# Minibinder variants against a cubilin CUB domain

The target is a CUB domain of cubilin from Rattus norvegicus.

Target sequence: CGGMLRGEGFFRSPFYPNAYPGRRTCRWTISQPQRQVVLLNFTDFQIGSSASCDTDYIEIGPSSVLGSPGNEKFCSSNIPSFITSVYNILYVTFVKSSSMENRGFTAKFSSD

Starting binder sequence: NHLSDAERRRRATATIEAVQRANGLDDSSPLMQGYRALMRGMGTDELVRRARRAYRAWRRALRRRAQ

This is the structural model for those sequences.
Amino acid sequence: CGGMLRGEGFFRSPFYPNAYPGRRTCRWTISQPQRQVVLLNFTDFQIGSSASCDTDYIEIGPSSVLGSPGNEKFCSSNIPSFITSVYNILYVTFVKSSSMENRGFTAKFSSD
Amino acid sequence: NHLSDAERRRRATATIEAVQRANGLDDSSPLMQGYRALMRGMGTDELVRRARRAYRAWRRALRRRAQ
């Protein structure tokens, strides 16, 4: 799971919409042409049930370093359905560290 | 240019922040803070170009969602 994404398409958590019982980390790098921005639209999102995003979350931001201060964790069903980057590169990391059942997510990416 | 670099930067930053707020980010959001840091590191011309693209892209995305 994970990889380099360019242009327009969809990506999803492993086994979406089925619960995945194991531990997993997936990283997508959305890299669009230098003068464009990344558009990211979450069409479904349910990851964990904890408001603290301790174990299961998606992390989004301008840094490839997980936990970087400028990245943000999202969990439960609490994510903006639409995210617009400032730069042409956006990192998306799905982290599952618990056995908790969740649907995962599906998202569309594009550029402009 | 008929505007100073500082004014051009202020307008571009305000535009990008407005788009991010419309998408549900606020001043306490780590992602908003990350974008502000990224913008501070950009040259003025690049920042202005990215602000225009972010606004246009966001407007187009909203129209597609309304379909």

All structures and effects on binding described here are computed, not measured, and may be mistaken.

## 1. L31F

With L31F, predicted affinity is far lower than for the starting design. Binder L31, in helix 2, rests against target E72 and hydrogen-bonds to it through its own backbone. The phenylalanine variant cannot be placed reliably on the target, perhaps because the site suits the shape of leucine better than a rigid ring.

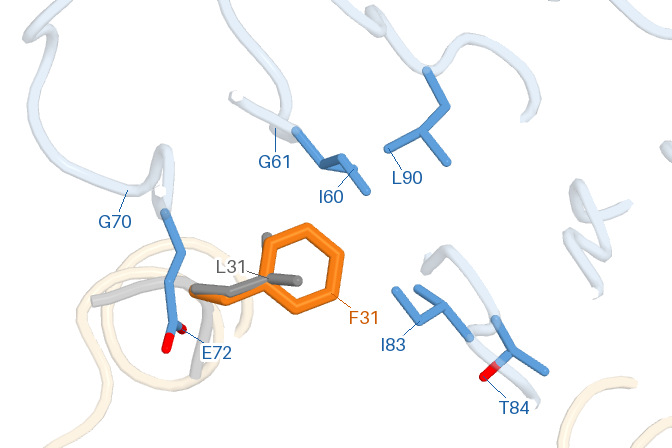
L31F, with the old side chain in gray, the new one in orange and target residues, including I60, E72 and I83, in blue. Each close-up shows one of several predicted models, with close polar atoms joined by dashes; the text counts only contacts that most of the models share.

## 2. N23Y

N23Y lowers predicted affinity. In helix 1, binder N23 hydrogen-bonds to target T84, whereas tyrosine lies against target F82 and T84 without that bond. Binder Y35 and R50 gain hydrogen bonds to the target backbone, so the contacts leave the cause unclear, though the ring may be too bulky.

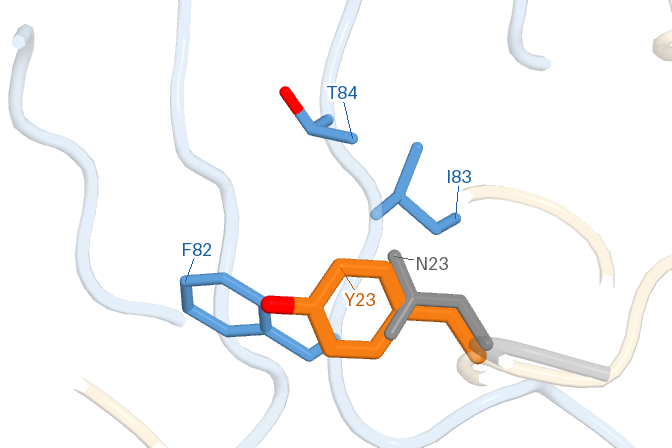
N23Y beside target F82, I83 and T84.

## 3. S29A

Predicted affinity is about the same after S29A. This binder loop residue gives up its hydrogen bond to target E72, while binder Q20 and Y35 gain bonds to target T84. The serine's bond appears to be either dispensable or compensated.

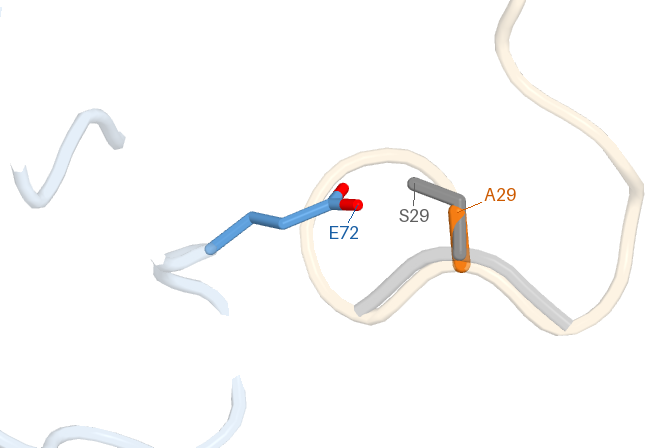
S29A and target E72.

## 4. R50L

The replacement R50L gives lower predicted affinity. From helix 3, binder R50 hydrogen-bonds to the backbone of target Q34 and Q36 and leans on target Y87. Leucine touches target V86 instead, but its side chain cannot donate hydrogen bonds, which probably accounts for the loss.

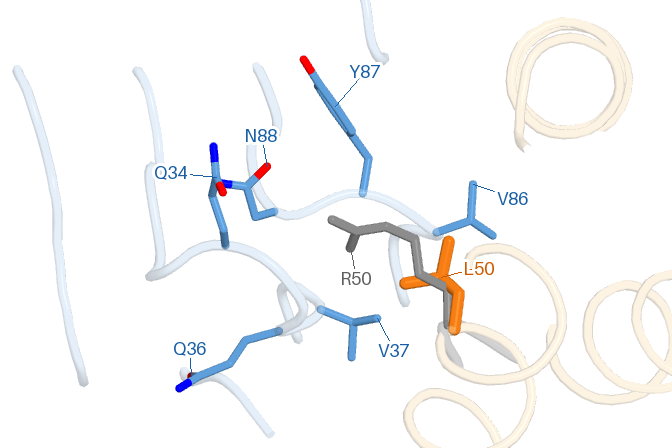
R50L among target Q34, Q36, V86 and Y87.

## 5. N23I

N23I leaves predicted affinity essentially unchanged. The hydrogen bond to target T84 gives way to nonpolar contact with target P80 and F82, and binder Y35 gains a bond to the T84 backbone. The exchange seems even, suggesting that losing the asparagine's bond does not alone explain step 2.

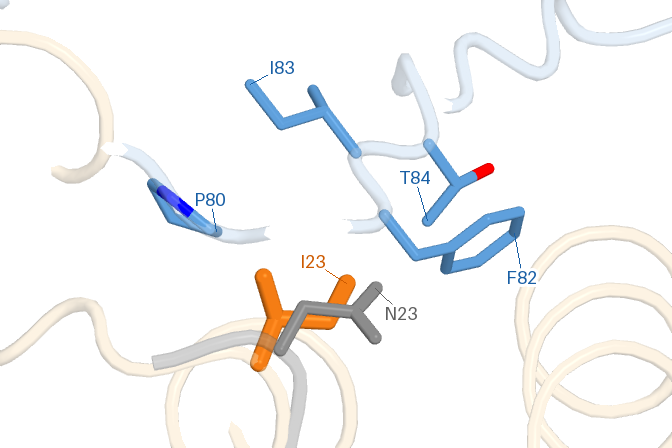
N23I with target P80, F82, I83 and T84.

## 6. A54V

Predicted affinity is higher with A54V, and this variant succeeds the starting design as the current lead. Binder A54, in helix 3, only grazes target V37 and T84. Valine also makes light contact, but extends it to target S85 and V86. Its extra methyl groups plausibly fill spare room at the interface.

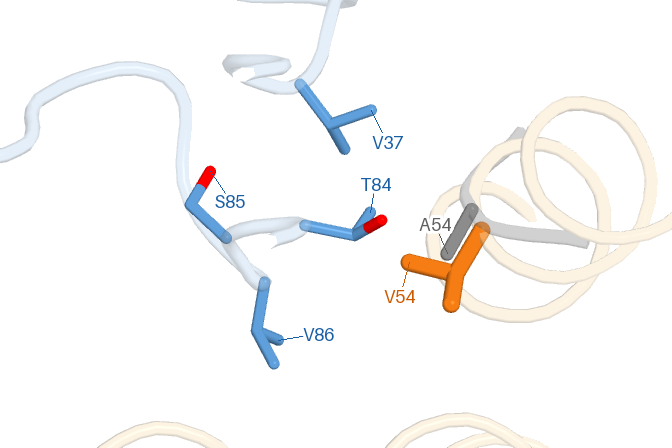
A54V facing target V37, T84, S85 and V86.

## 7. S29N

S29N takes predicted affinity far below that of the current lead. Asparagine keeps the hydrogen bond to target E72 and also presses against it, while binder L31 loses both its backbone bond and its packing there. Since alanine is tolerated at position 29, the likely problem is that the larger side chain displaces L31 from E72.

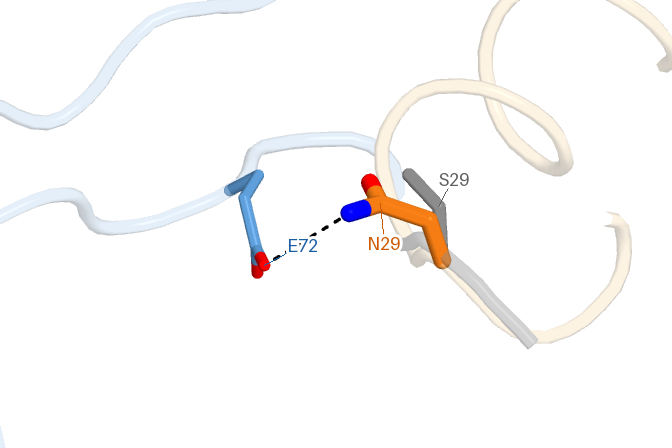
S29N next to target E72.

## 8. L31K

For L31K, predicted affinity is much lower. Binder L31 supplies packing and a backbone hydrogen bond at target E72, and with lysine no dependable model of the complex emerges. A positive charge might seem a natural partner for glutamate, but it apparently cannot substitute for leucine's nonpolar fit.

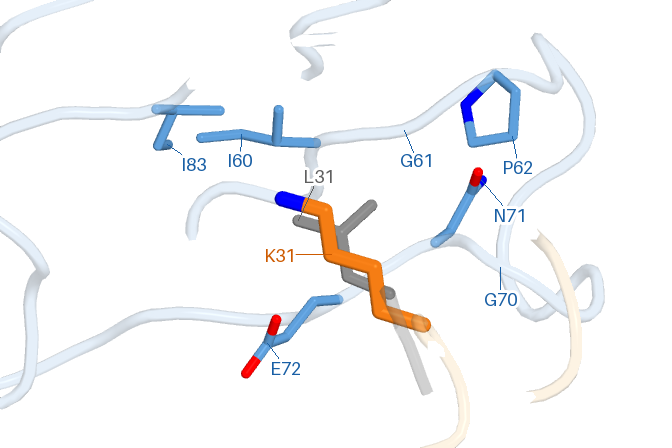
L31K amid target I60, P62, N71, E72 and I83.

## 9. A14S

A14S makes no appreciable difference to predicted affinity. Neither alanine nor serine at this position in binder helix 1 keeps up any contact with the target, so the added hydroxyl presumably has little to affect.

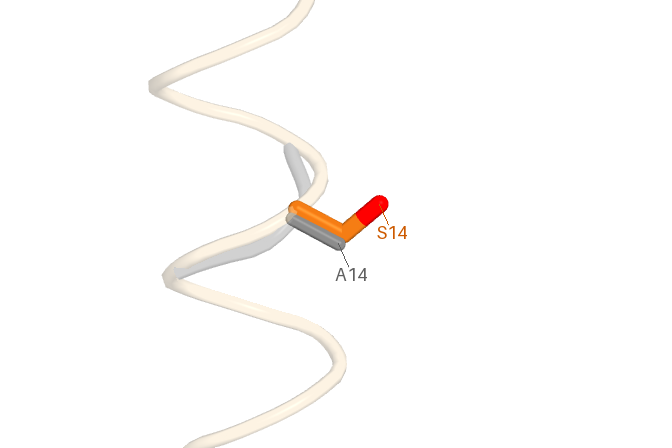
A14S, with no target residue near enough to be shown.

## 10. L31T

Predicted affinity is far lower with L31T. The variant has no trustworthy bound arrangement, so the fate of leucine's contacts with target E72 cannot be read. Threonine is shorter, polar and less suited to a helix. Taken with phenylalanine and lysine, it suggests that both the shape and the hydrophobicity of binder L31 matter.

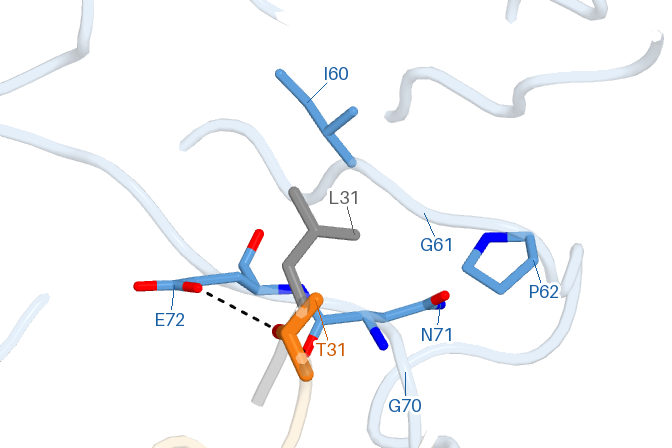
L31T near target I60, P62, N71 and E72.

## 11. Y35A

Y35A yields higher predicted affinity and joins A54V in the current lead. Before the replacement, binder Y35 in helix 2 hydrogen-bonds to the backbone of target T84 and covers target S85 and V86. Alanine scarcely reaches V86, and binder Q20 also loses its bond to the T84 backbone.

In return, binder L31 gains contact with target F74 and I83, and binder N23 with target F82. Removing the large ring may let these residues settle onto hydrophobic surface that is worth more than the lost contacts.

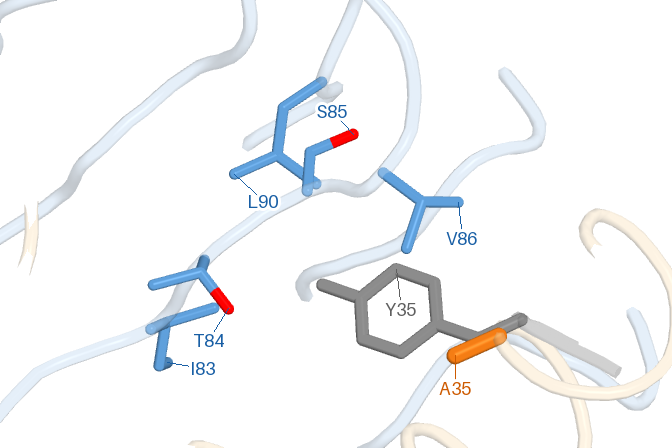
Y35A opposite target I83, T84, S85 and V86.

## 12. V19Y

The replacement V19Y sharply lowers predicted affinity. Binder V19, in helix 1, just brushes target T84. Tyrosine sits against T84 and hydrogen-bonds to it, while binder Q20 loses its bond to the threonine's side chain. Despite the new contacts, the ring probably crowds this part of the interface.

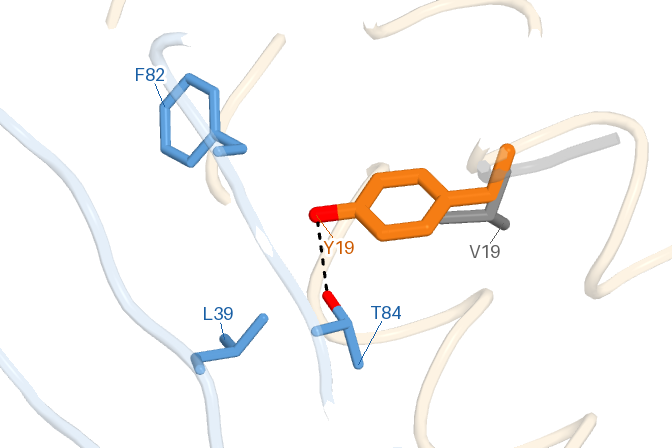
V19Y with target L39, F82 and T84.

## 13. R60A

With R60A, predicted affinity holds roughly steady. Binder R60, in helix 3, hydrogen-bonds to the backbone of target S111. Alanine has no lasting target contact, and binder R50 picks up contact with target V86. This arginine seems to contribute little overall, and the current lead stays as it is.

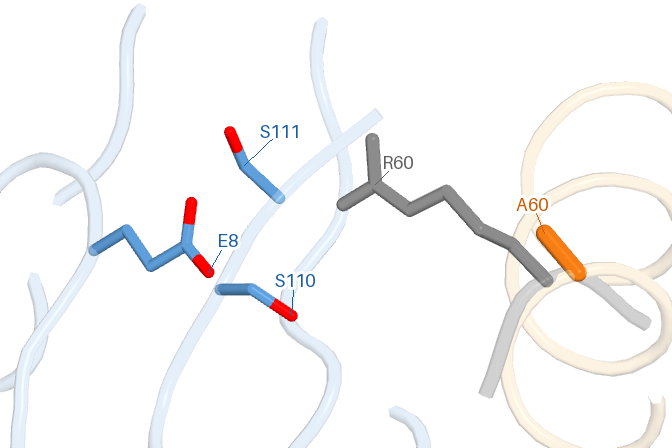
R60A beside target E8, S110 and S111.

## 14. R50L

R50L, now made alongside A54V and Y35A, gives far lower predicted affinity. In the current lead, binder R50 hydrogen-bonds to the backbone of target Q34, Q36 and V86 and lies against target V37 and Y87. Leucine contacts only V86.

Binder A35 gains contact with V86, but binder I16 and M42 lose theirs, and binder L31 parts from target I83. The arginine therefore appears to help hold the other helices in place as well as its own.

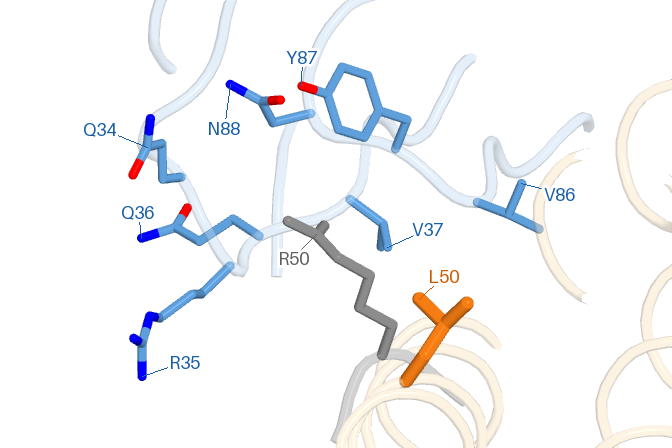
R50L surrounded by target Q34, Q36, V37, V86 and Y87.

## 15. A57L

A57L brings higher predicted affinity and is carried into the current lead. In helix 3, binder A57 meets only target D112, whereas leucine spans target strand residues V37, V38, L39, S110, S111 and D112.

Binder Q20 and S29 lose their hydrogen bonds to target T84 and E72, respectively, and binder R50 loses contact with target Y87. Burying this partly hydrophobic strand surface seems to outweigh those losses.

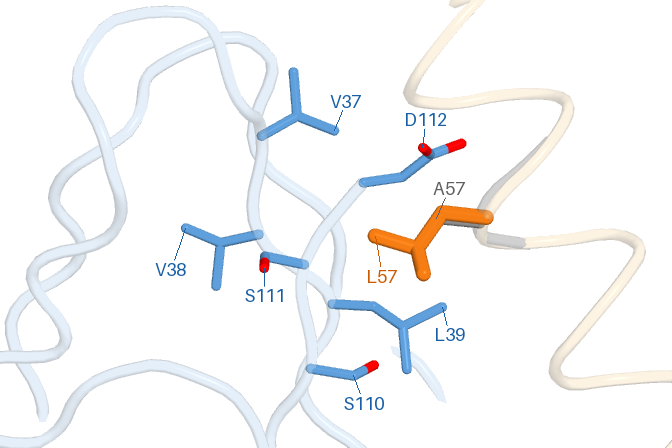
A57L against target V37, V38, L39, S110, S111 and D112.

## 16. R50E

Predicted affinity is much lower after R50E. The hydrogen bonds from binder R50 to the backbone of target Q34, Q36 and V86 disappear, leaving only glancing contact. Glutamate cannot donate such bonds and is probably a poor neighbor for backbone carbonyls.

Binder S29 regains its bond to target E72, but helix 3 loosens: binder R53 loses its bond to the target D112 backbone, and binder V54 and L57 lose contact with target V86 and V38, respectively.

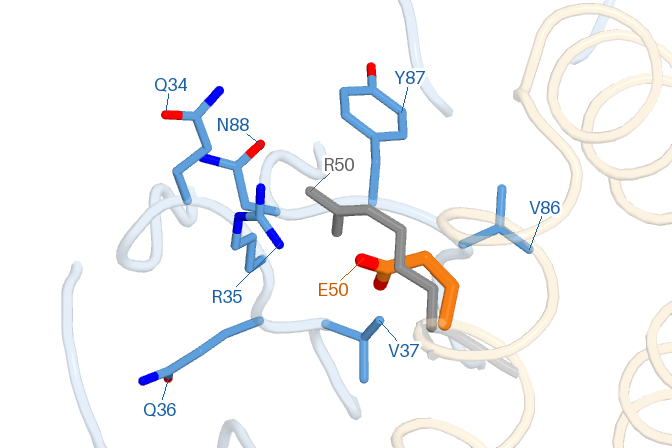
R50E among target Q34, R35, Q36, V37 and V86.

## 17. A35S

A35S leaves predicted affinity about where it is, and alanine is retained. Binder A35 has no persistent target contact in the current lead, and serine only skims target V86. This fits the idea that small size matters more than polarity here.

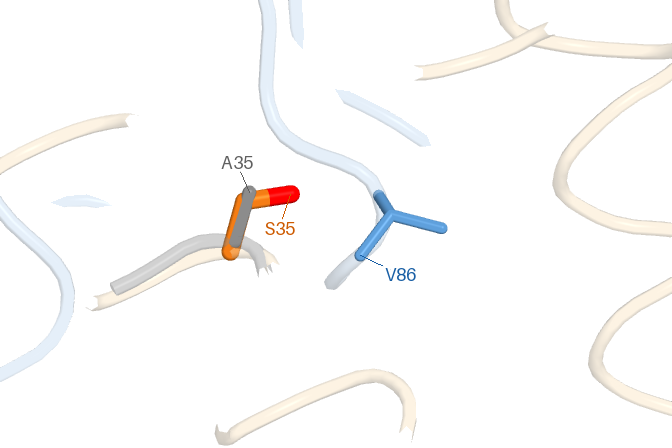
A35S and target V86.

## The final design

The best design overall is the lead from step 15, carrying Y35A, A54V and A57L. Its predicted affinity is far higher than that of the starting design, and its interface is modelled with confidence.

Final binder sequence: NHLSDAERRRRATATIEAVQRANGLDDSSPLMQGARALMRGMGTDELVRRARRVYRLWRRALRRRAQ

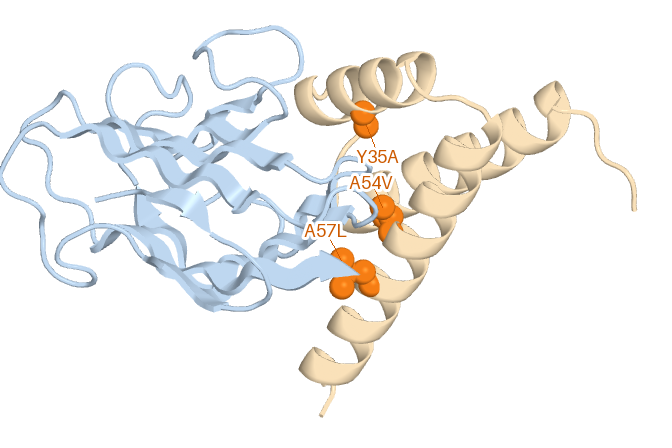
The whole final complex, with the target in pale blue, the binder in pale orange and the side chains changed by Y35A, A54V and A57L as orange spheres.

## What this target wants from a binder

The predictions favor an interface anchored by binder L31 and R50. Leucine at 31 fits against target E72, F74 and I83 while its backbone bonds to E72. Arginine at 50 donates hydrogen bonds to the backbone of target Q34, Q36 and V86. Every replacement tried at either position lowers predicted affinity.

Along helix 3, they favor aliphatic side chains larger than alanine: valine at 54, against target V37, T84 and V86, and leucine at 57, across the strands bearing target L39 and D112. Binder position 35 does better with a small residue, alanine or serine. Position 23 accepts asparagine or isoleucine, and the changes tried at 14 and 60 matter little.

In the final model, binder I16, L38 and M42 also gather on target V86, binder W58, A61 and L62 contact target F82, and binder R53 and R56 form salt bridges with target D112. No step tests these positions, so their importance is unknown.

The predictions argue against tyrosine at binder positions 19, 23 and 35, all near target T84, and against asparagine at 29. Each makes contacts of its own yet gives lower predicted affinity than a smaller residue, so a side chain is best judged by its effect on the whole interface.